# Side-chain changes in a minibinder against a GFA family protein

The target was a GFA family protein.

Target sequence: MITGSCHCQTVRFEISEEIRGFMHCHCQTCRKIHGTVYGSSALVRKTGFKVVAGEDSITAYESSPGKKRCFCARCGSHVYAYFDAKPEDIILRMGTLDGEPGVRAQAHIWVSQKAPWYEILDSLPCFDQHPDRR

Starting binder sequence: GRREQAELLREVRAVKRRIENSYLIHKADEEARPKLPELAELKAEIEAIEELVLREGATPAVRRRFRRLKERFKRINEPYLYRIMKEM

Structure prediction before any mutation:
């Protein structure tokens, strides 16, 4: 079981199921939402994601129809996202974990929108948009 | 040469870590589990390739074997990535 939190510790959570689909997303929305050169997120089953403190401090921003990006209203830390149409999964922000998840990122996606002031130096596969589009 | 061997070994070890990670992720996903036997074969093969690089260096035969392994891994791993990206 792995724990995580926002920066101010108001929102705390536990992960009790395995983490999958771990990717680095370079799309403009991820760059803007996280204030970073890319976002790092993975899929977790909703049943394996438990907010143990500060649920009332979680605020959702709907970045596009049916996609909610959830952050701590006190400190601004983004914690997870989800699609209304797929409530069985959450998209976890991997920077919020307190410890080793036992998995690593598998790919860079949306590299067509990559910040030009950042250089990818790992050997992971890169996709312009989705794997099918390369 | 020693430089060519060290470079190949670094690349082989990077791919080995990616295969190991992919195995764990496939194991965690019920729909992906049918691929575990082939991923286990790739784990064994990359370990054998690593040993050959250490023992024999960066020979043409070892490089060909490594290239074929990378192609096999791509064919298993990319369909999983495509499926997951639809959910993100």
């Amino acid at each position: 079981m792995i724990t995580g939190s926002c920066h101010c510790q108001t929102v705390r959570f536990e992960i009790s199921e395995e983490i999958r689909g771990f990717m680095h997303c370079h799309c403009q929305t991820c760059r803007k939402i996280h204030g970073t050169v890319y976002g790092s997120s993975a899929l977790v089953r909703k049943t394996g994601f438990k907010v143990v403190a500060g649920e009332d401090s979680i605020t959702a921003y709907e970045s596009s129809p049916g996609k909610k990006r959830c952050f701590c209203a006190r400190c601004g830390s983004h914690v997870y996202a989800y699609f209304d149409a797929k409530p069985e999964d959450i998209i976890l922000r991997m920077g919020t974990l307190d410890g080793e998840p036992g998995v690593r990122a598998q790919a860079h996606i949306w590299v067509s929108q990559k910040a030009p002031w950042y250089e990818i130096l790992d050997s992971l596969p890169c996709f312009d948009q989705h794997p099918d589009r390369r | 040469g020693r430089r060519e061997q060290a470079e190949l070994l670094r690349e082989v070890r990077a791919v080995k870590r990616r295969i190991e990670n992919s195995y764990l992720i496939h194991k965690a996903d019920e729909e992906a589990r049918p691929k575990l036997p082939e991923l286990a074969e790739l784990k064994a093969e990359i370990e054998a390739i690593e040993e050959l690089v250490l023992r024999e260096g960066a020979t043409p035969a070892v490089r060909r074997r490594f290239r074929r392994l990378k192609e096999r891994f791509k064919r298993i791993n990319e369909p999983y990535l495509y499926r997951i990206m639809k959910e993100m």

All structures and effects described here were predicted by a model rather than measured, and real binding may differ.

## 1. M85E

After M85E, in helix 3 of the binder, predicted binding was looser. Neither the starting design nor this mutant could be placed on the target with confidence, so no contacts could explain the cost of trading a flexible, hydrophobic methionine for a charged glutamate. The starting design remained the running best.

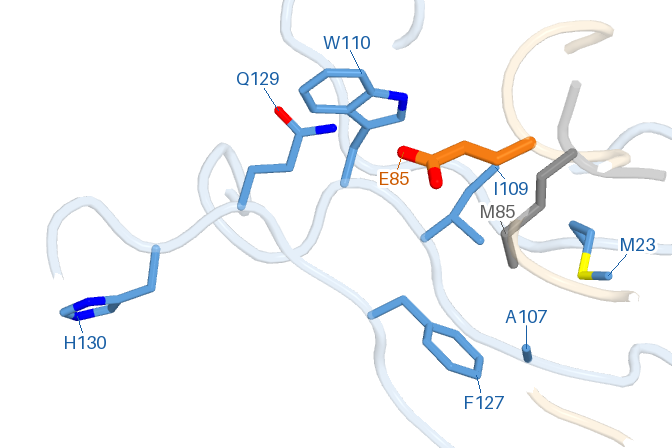
M85E, with the old side chain in gray, the new one in orange, and target residues including I109, F127 and H130 in blue. Each close-up shows one of several predicted models, with close polar atoms joined by dashes; some don't hold up in repeat predictions, and the text doesn't count them.

## 2. Y82R

The Y82R mutant, also in helix 3, was predicted to bind the target far better. The binder now took up a definite position, with R82 lying against target F127. Arginine can rest its long chain and positively charged tip on an aromatic ring, which may have helped settle the helix. Y82R was carried forward.

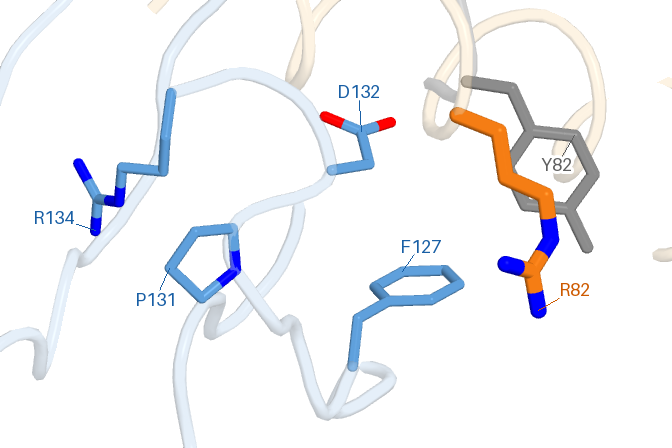
Y82R, shown with target F127, P131, D132 and R134.

## 3. A14T

Against the target, the A14T mutant performed worse than the running best in the prediction. In helix 1, A14 had made no consistent contact with the target, and T14 only grazed target S123. That contact explained little, although threonine's β-branched side chain suits a helix less well than alanine's and may have been the liability. The change was dropped.

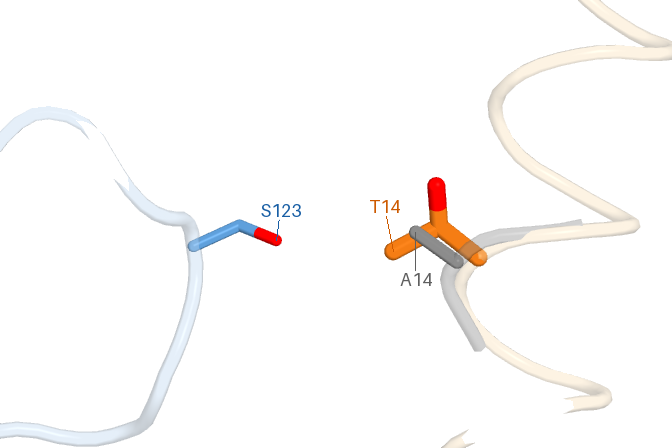
A14T, shown with target S123.

## 4. I84T

With I84T, the binder was expected to bind far more loosely. I84, in helix 3, had nestled against target M23 and L43, whereas the mutant had no reliable placement. Threonine keeps isoleucine's branching but is smaller and carries a hydroxyl, so it probably covered this hydrophobic patch poorly. I84 was retained.

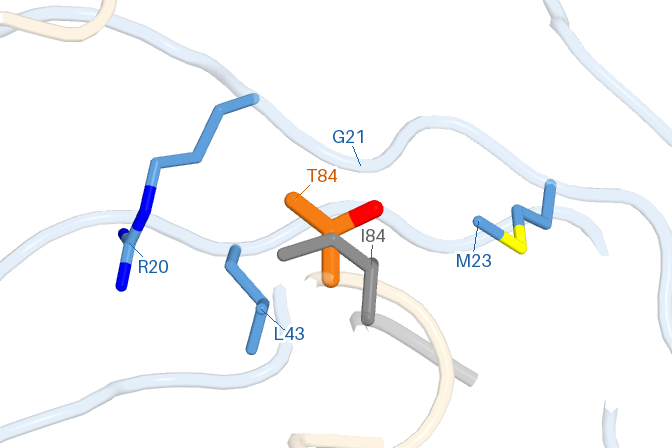
I84T, shown with target R20, G21, M23 and L43.

## 5. Y80H

The Y80H mutant bound the target better in the model. Y80, in helix 3, had brushed target R20, G21 and Q106, and H80 kept only light contact with R20 and Q106. A smaller ring may have fitted this polar edge more easily, but the contacts offered no clear explanation. Y80H joined Y82R in the running best.

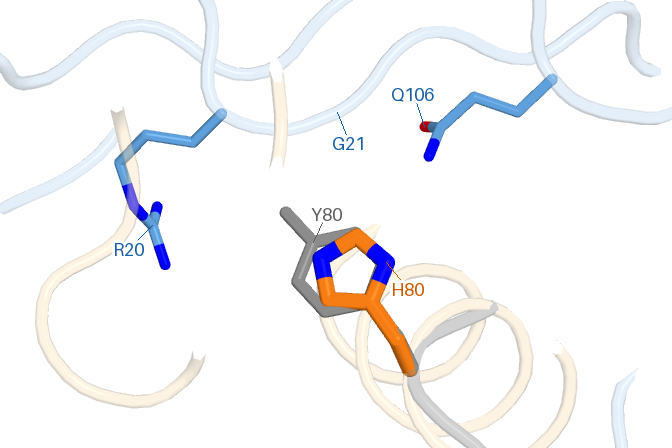
Y80H, shown with target R20, G21 and Q106.

## 6. R82Q

The R82Q mutant was predicted to perform worse against the target than the running best. Where R82 had leaned on target F127, Q82 hardly reached it. Glutamine is shorter and uncharged, so it probably offered the ring less surface and lacked the attraction between a cation and an aromatic face. R82 stayed.

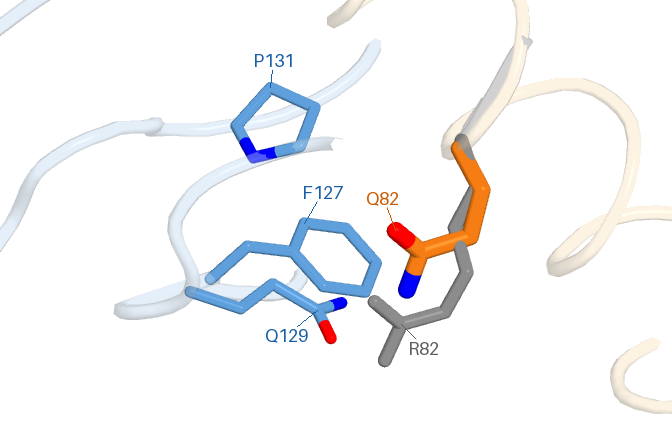
R82Q, shown with target F127, Q129 and P131.

## 7. E78K

After E78K, modelled binding was far looser. E78, one turn from R82 in helix 3, had also rested against target F127, and the mutant could no longer be confidently positioned. That contact alone did not explain a preference for glutamate. One possibility was that reversing the charge replaced an attraction to the binder's own R82 with a repulsion. The change was discarded.

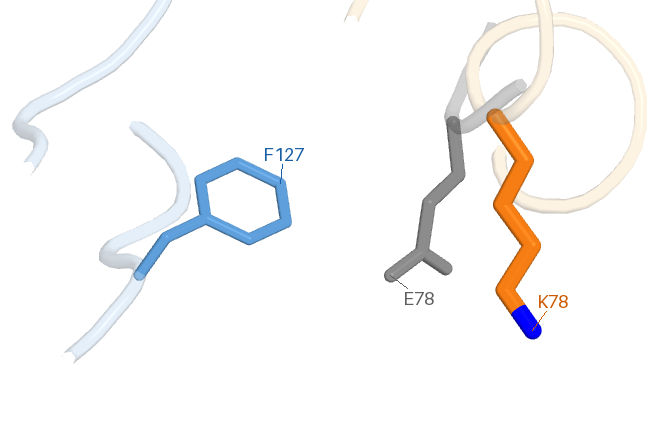
E78K, with the mutant superimposed on the earlier design's pose and target F127 drawn.

## 8. I84W

The I84W mutant was expected to bind the target far worse. In the running best, I84 fitted against target G21, M23 and L43, but with tryptophan the model found no convincing arrangement. Hydrophobic character was apparently not enough, and the broad, rigid indole was probably too large for the space. I84 was kept.

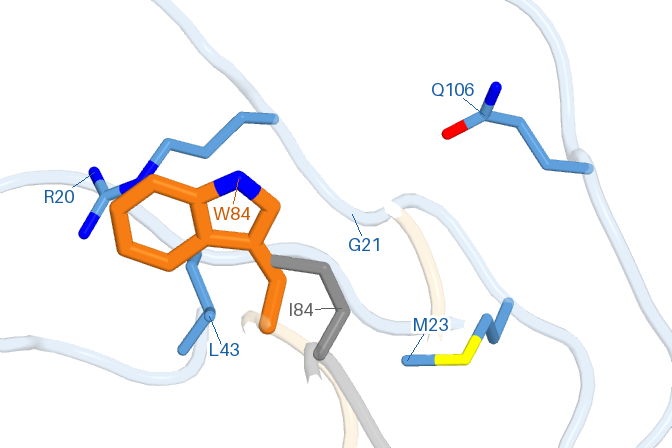
I84W, shown with target R20, G21, M23, L43 and Q106.

## 9. R82Y

Against the target, the R82Y mutant was computed to do worse than the running best. This restored the original tyrosine, now alongside H80, and Y82 lay against target F127 as R82 had. The contacts therefore did not separate them. Since neutral glutamine had also fallen short, arginine's positive charge may have mattered beyond simply reaching the ring. R82 remained.

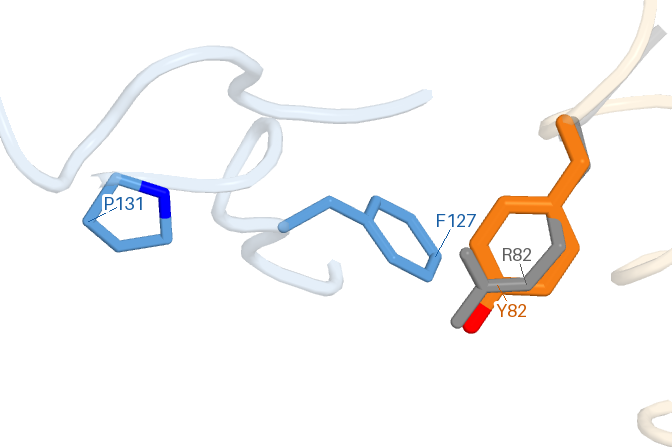
R82Y, shown with target F127 and P131.

## 10. M88E

With M88E, the binder was predicted to hold the target far more loosely. M88, in the loop at the binder's C-terminus, had lain across target strand residues M23, S41, A42 and L43, with a backbone hydrogen bond to target K67. The mutant had no dependable binding position. Burying a carboxylate on this largely nonpolar surface would probably cost its hydration with little in return. The change was rejected.

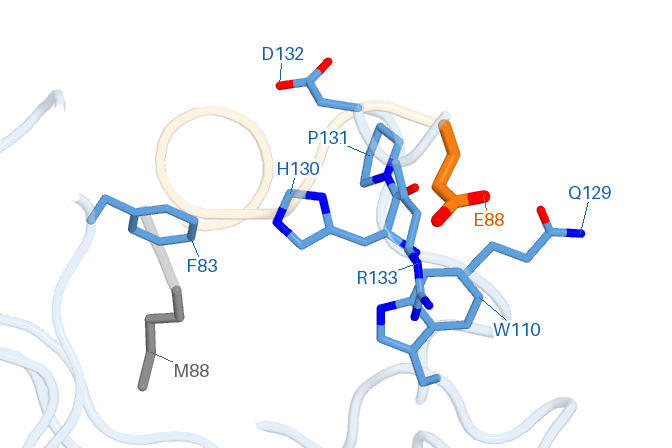
M88E, with the mutant superimposed on the earlier design's pose and target residues including F83, W110, H130 and D132 drawn.

## 11. L81Q

The L81Q mutant bound the target far worse in the prediction. L81, in helix 3, had spanned target M23, Q106 and F127, and with glutamine the binder's placement became uncertain. The two side chains are similar in size, which suggested that a polar amide was a poor partner for the target's methionine and phenylalanine. L81 was retained.

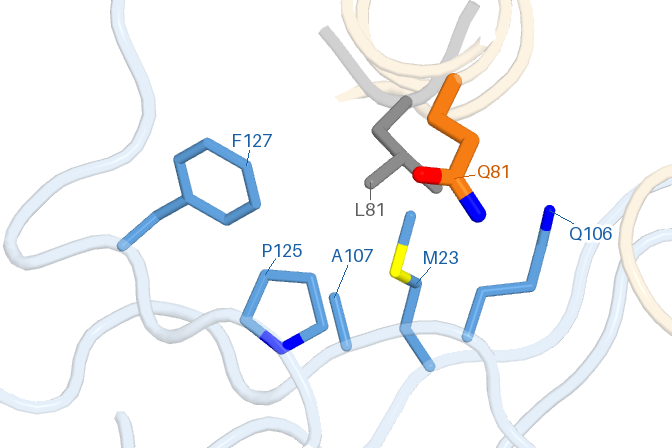
L81Q, with the mutant superimposed on the earlier design's pose and target residues including M23, Q106 and F127 drawn.

## 12. I25T

The I25T mutant fell far below the running best in predicted performance. From helix 1, I25 had covered target R20, V103 and Q106. T25 kept only Q106, to which it also made a hydrogen bond. Elsewhere, packing was lost between binder R18 and target P125, binder L24 and target V103, and binder D29 and target R20. The new bond apparently could not replace the nonpolar bulk that helped seat this helix, and I25 stayed.

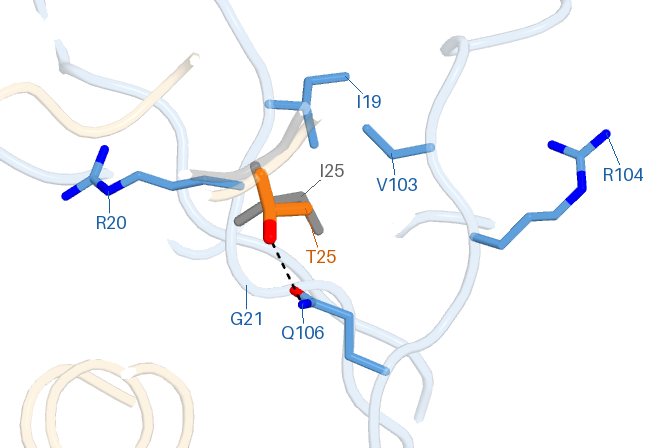
I25T, shown with target residues including R20, V103 and Q106.

## 13. L81V

After L81V, binding was expected to be far looser. V81 still met target M23, Q106 and F127, as L81 had, but binder R18 lost its contact with target P125. These modest differences did not fully explain so large a decline. Valine is shorter and less favorable in a helix, so it may have reached the same partners only by disturbing the fit elsewhere. The change was dropped.

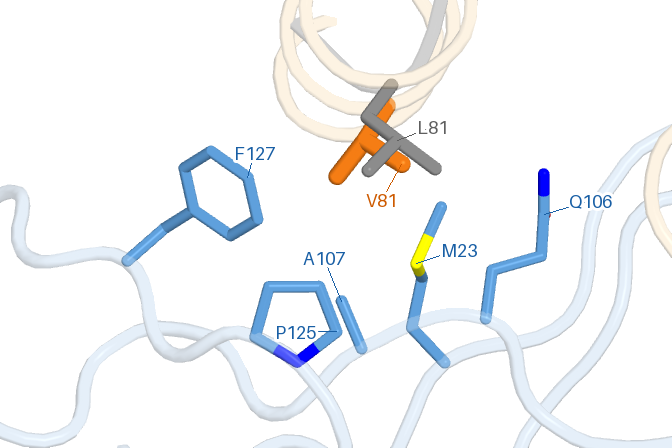
L81V, shown with target M23, Q106, A107, P125 and F127.

## 14. L81N

The L81N mutant was computed to bind the target far worse. Leucine's packing against target M23, Q106 and F127 gave way to an uncertain placement of the whole binder. Asparagine resembles leucine in outline but is polar. Taken with glutamine and valine, it suggested that this position needed both hydrophobicity and leucine's reach. L81 was kept.

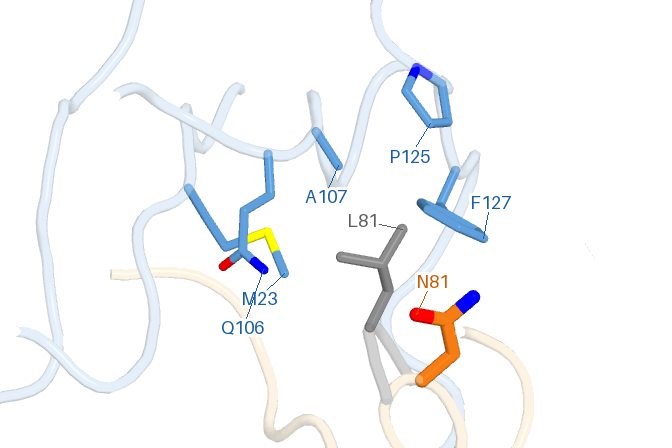
L81N, with the mutant superimposed on the earlier design's pose and target residues including M23, Q106 and F127 drawn.

## 15. I84Q

Against the target, the I84Q mutant did far worse than the running best in the model. I84 had sat against target G21, M23 and L43, whereas the mutant gave no trustworthy complex. An amide probably found few hydrogen-bond partners on that patch. Together with threonine and tryptophan, this pointed to a need for a medium-sized, nonpolar side chain. I84 remained.

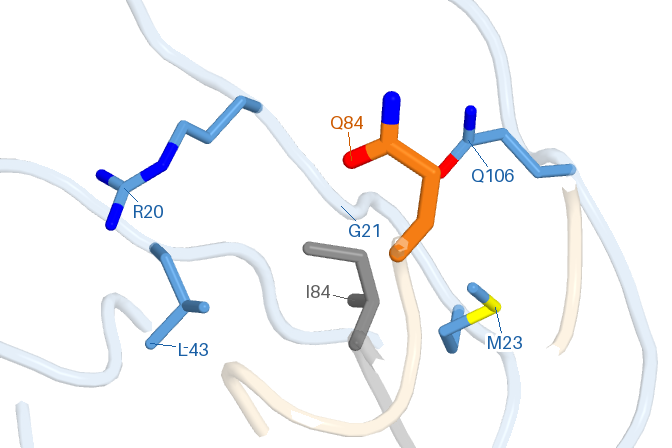
I84Q, shown with target R20, G21, M23, L43 and Q106.

## 16. M88F

After M88F, the binder was predicted to bind more tightly. F88 preserved methionine's contacts with target M23, S41, A42 and L43 and the backbone hydrogen bond to target K67, and it also reached target G21, F22, I91 and I109. Some packing disappeared elsewhere: binder R18 with target L124, binder L81 with target M23, and binder I84 with target G21. The ring's fuller coverage of the hydrophobic strand surface seemed to outweigh those losses. M88F was carried forward with Y80H+Y82R.

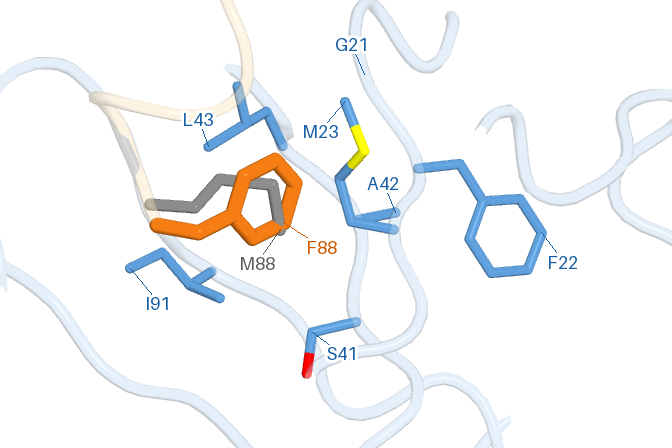
M88F, shown with target G21, F22, M23, S41, A42, L43 and I91.

## 17. D29N

The D29N mutant was expected to bind the target about as well as the running best. D29, in the loop after helix 1, had formed a salt bridge with target R20. N29 instead lay against that arginine and hydrogen-bonded to its side chain and backbone. Binder H80 gained a hydrogen bond to target Q106, and binder I84 regained target G21.

Meanwhile, target R20 lost both its salt bridge with binder E87 and its unfavorable proximity to the positive charge of binder R83. Gains and losses plausibly cancelled, and the change was not adopted.

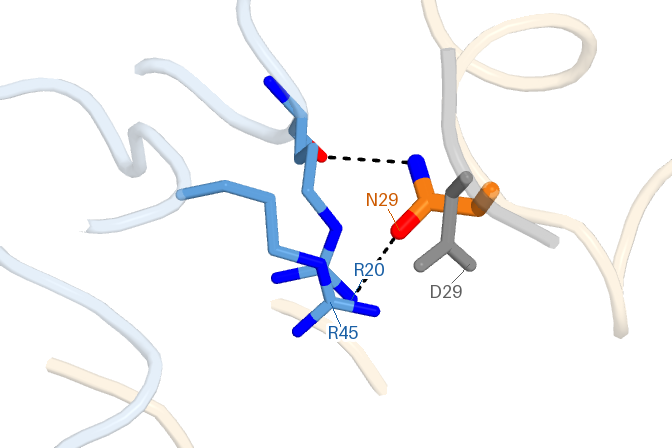
D29N, shown with target R20 and R45.

## 18. K86P

Against the target, the K86P mutant was predicted to perform far worse than the running best. Binder K86 had only skimmed target H130 and D132, yet the mutant could not be reliably placed. Proline lacks the backbone NH used in helical hydrogen bonds, so it probably distorted the end of helix 3 and displaced the binder's neighboring I84, M85 and F88. The change was discarded.

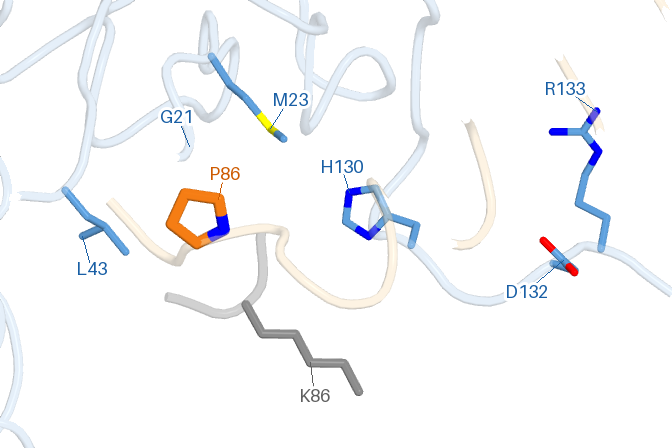
K86P, shown with target residues including M23, L43, H130 and D132.

## The final design and what the target favored

The best design overall was Y80H+Y82R+M88F. It was predicted to bind far better than the starting design, and its interface was modelled with confidence.

Final binder sequence: GRREQAELLREVRAVKRRIENSYLIHKADEEARPKLPELAELKAEIEAIEELVLREGATPAVRRRFRRLKERFKRINEPHLRRIMKEF

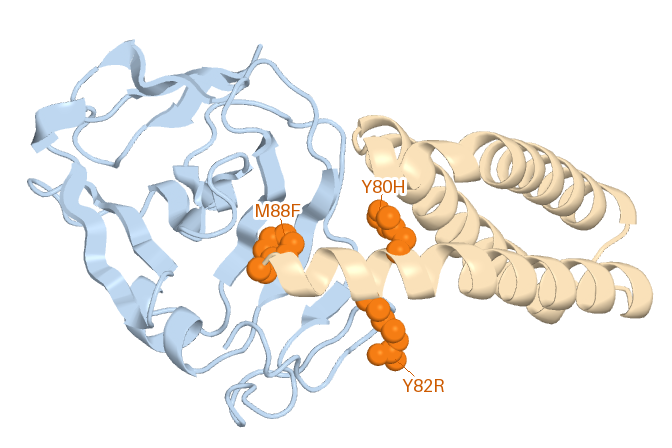
The whole final complex, with the target in pale blue, the binder in pale orange, and side chains that differ from the start as orange spheres.

The predictions favored a well-fitted hydrophobic face at the binder's C-terminal end. Phenylalanine at 88 covered the target strands around M23, L43 and I91, isoleucine at 84 met target M23, and leucine at 81 reached target Q106, P125 and F127. Binder M85 lay against target I109, F127 and H130, with a backbone hydrogen bond to H130. Beside this face, the model preferred arginine at 82 against target F127, histidine over tyrosine at 80, and glutamate over lysine at 78.

Helix 1 supplied the other side of the interface, where the predictions favored nonpolar I25 against target R20, V103 and Q106. Binder R18, N21, L24 and A28 also made contact but were never varied. At the rim, binder D29 and E87 formed salt bridges with target R20, and E87 also paired with target K86, although a neutral hydrogen-bonding side chain served about as well at 29.

The predictions disfavored polar or charged replacements at binder positions 25, 81, 84, 85 and 88, and hydrophobic ones that were shorter at 81 or much bulkier at 84. They also favored avoiding residues that suit helices poorly, such as threonine at 14 and proline at 86, even where the original side chain had little contact with the target.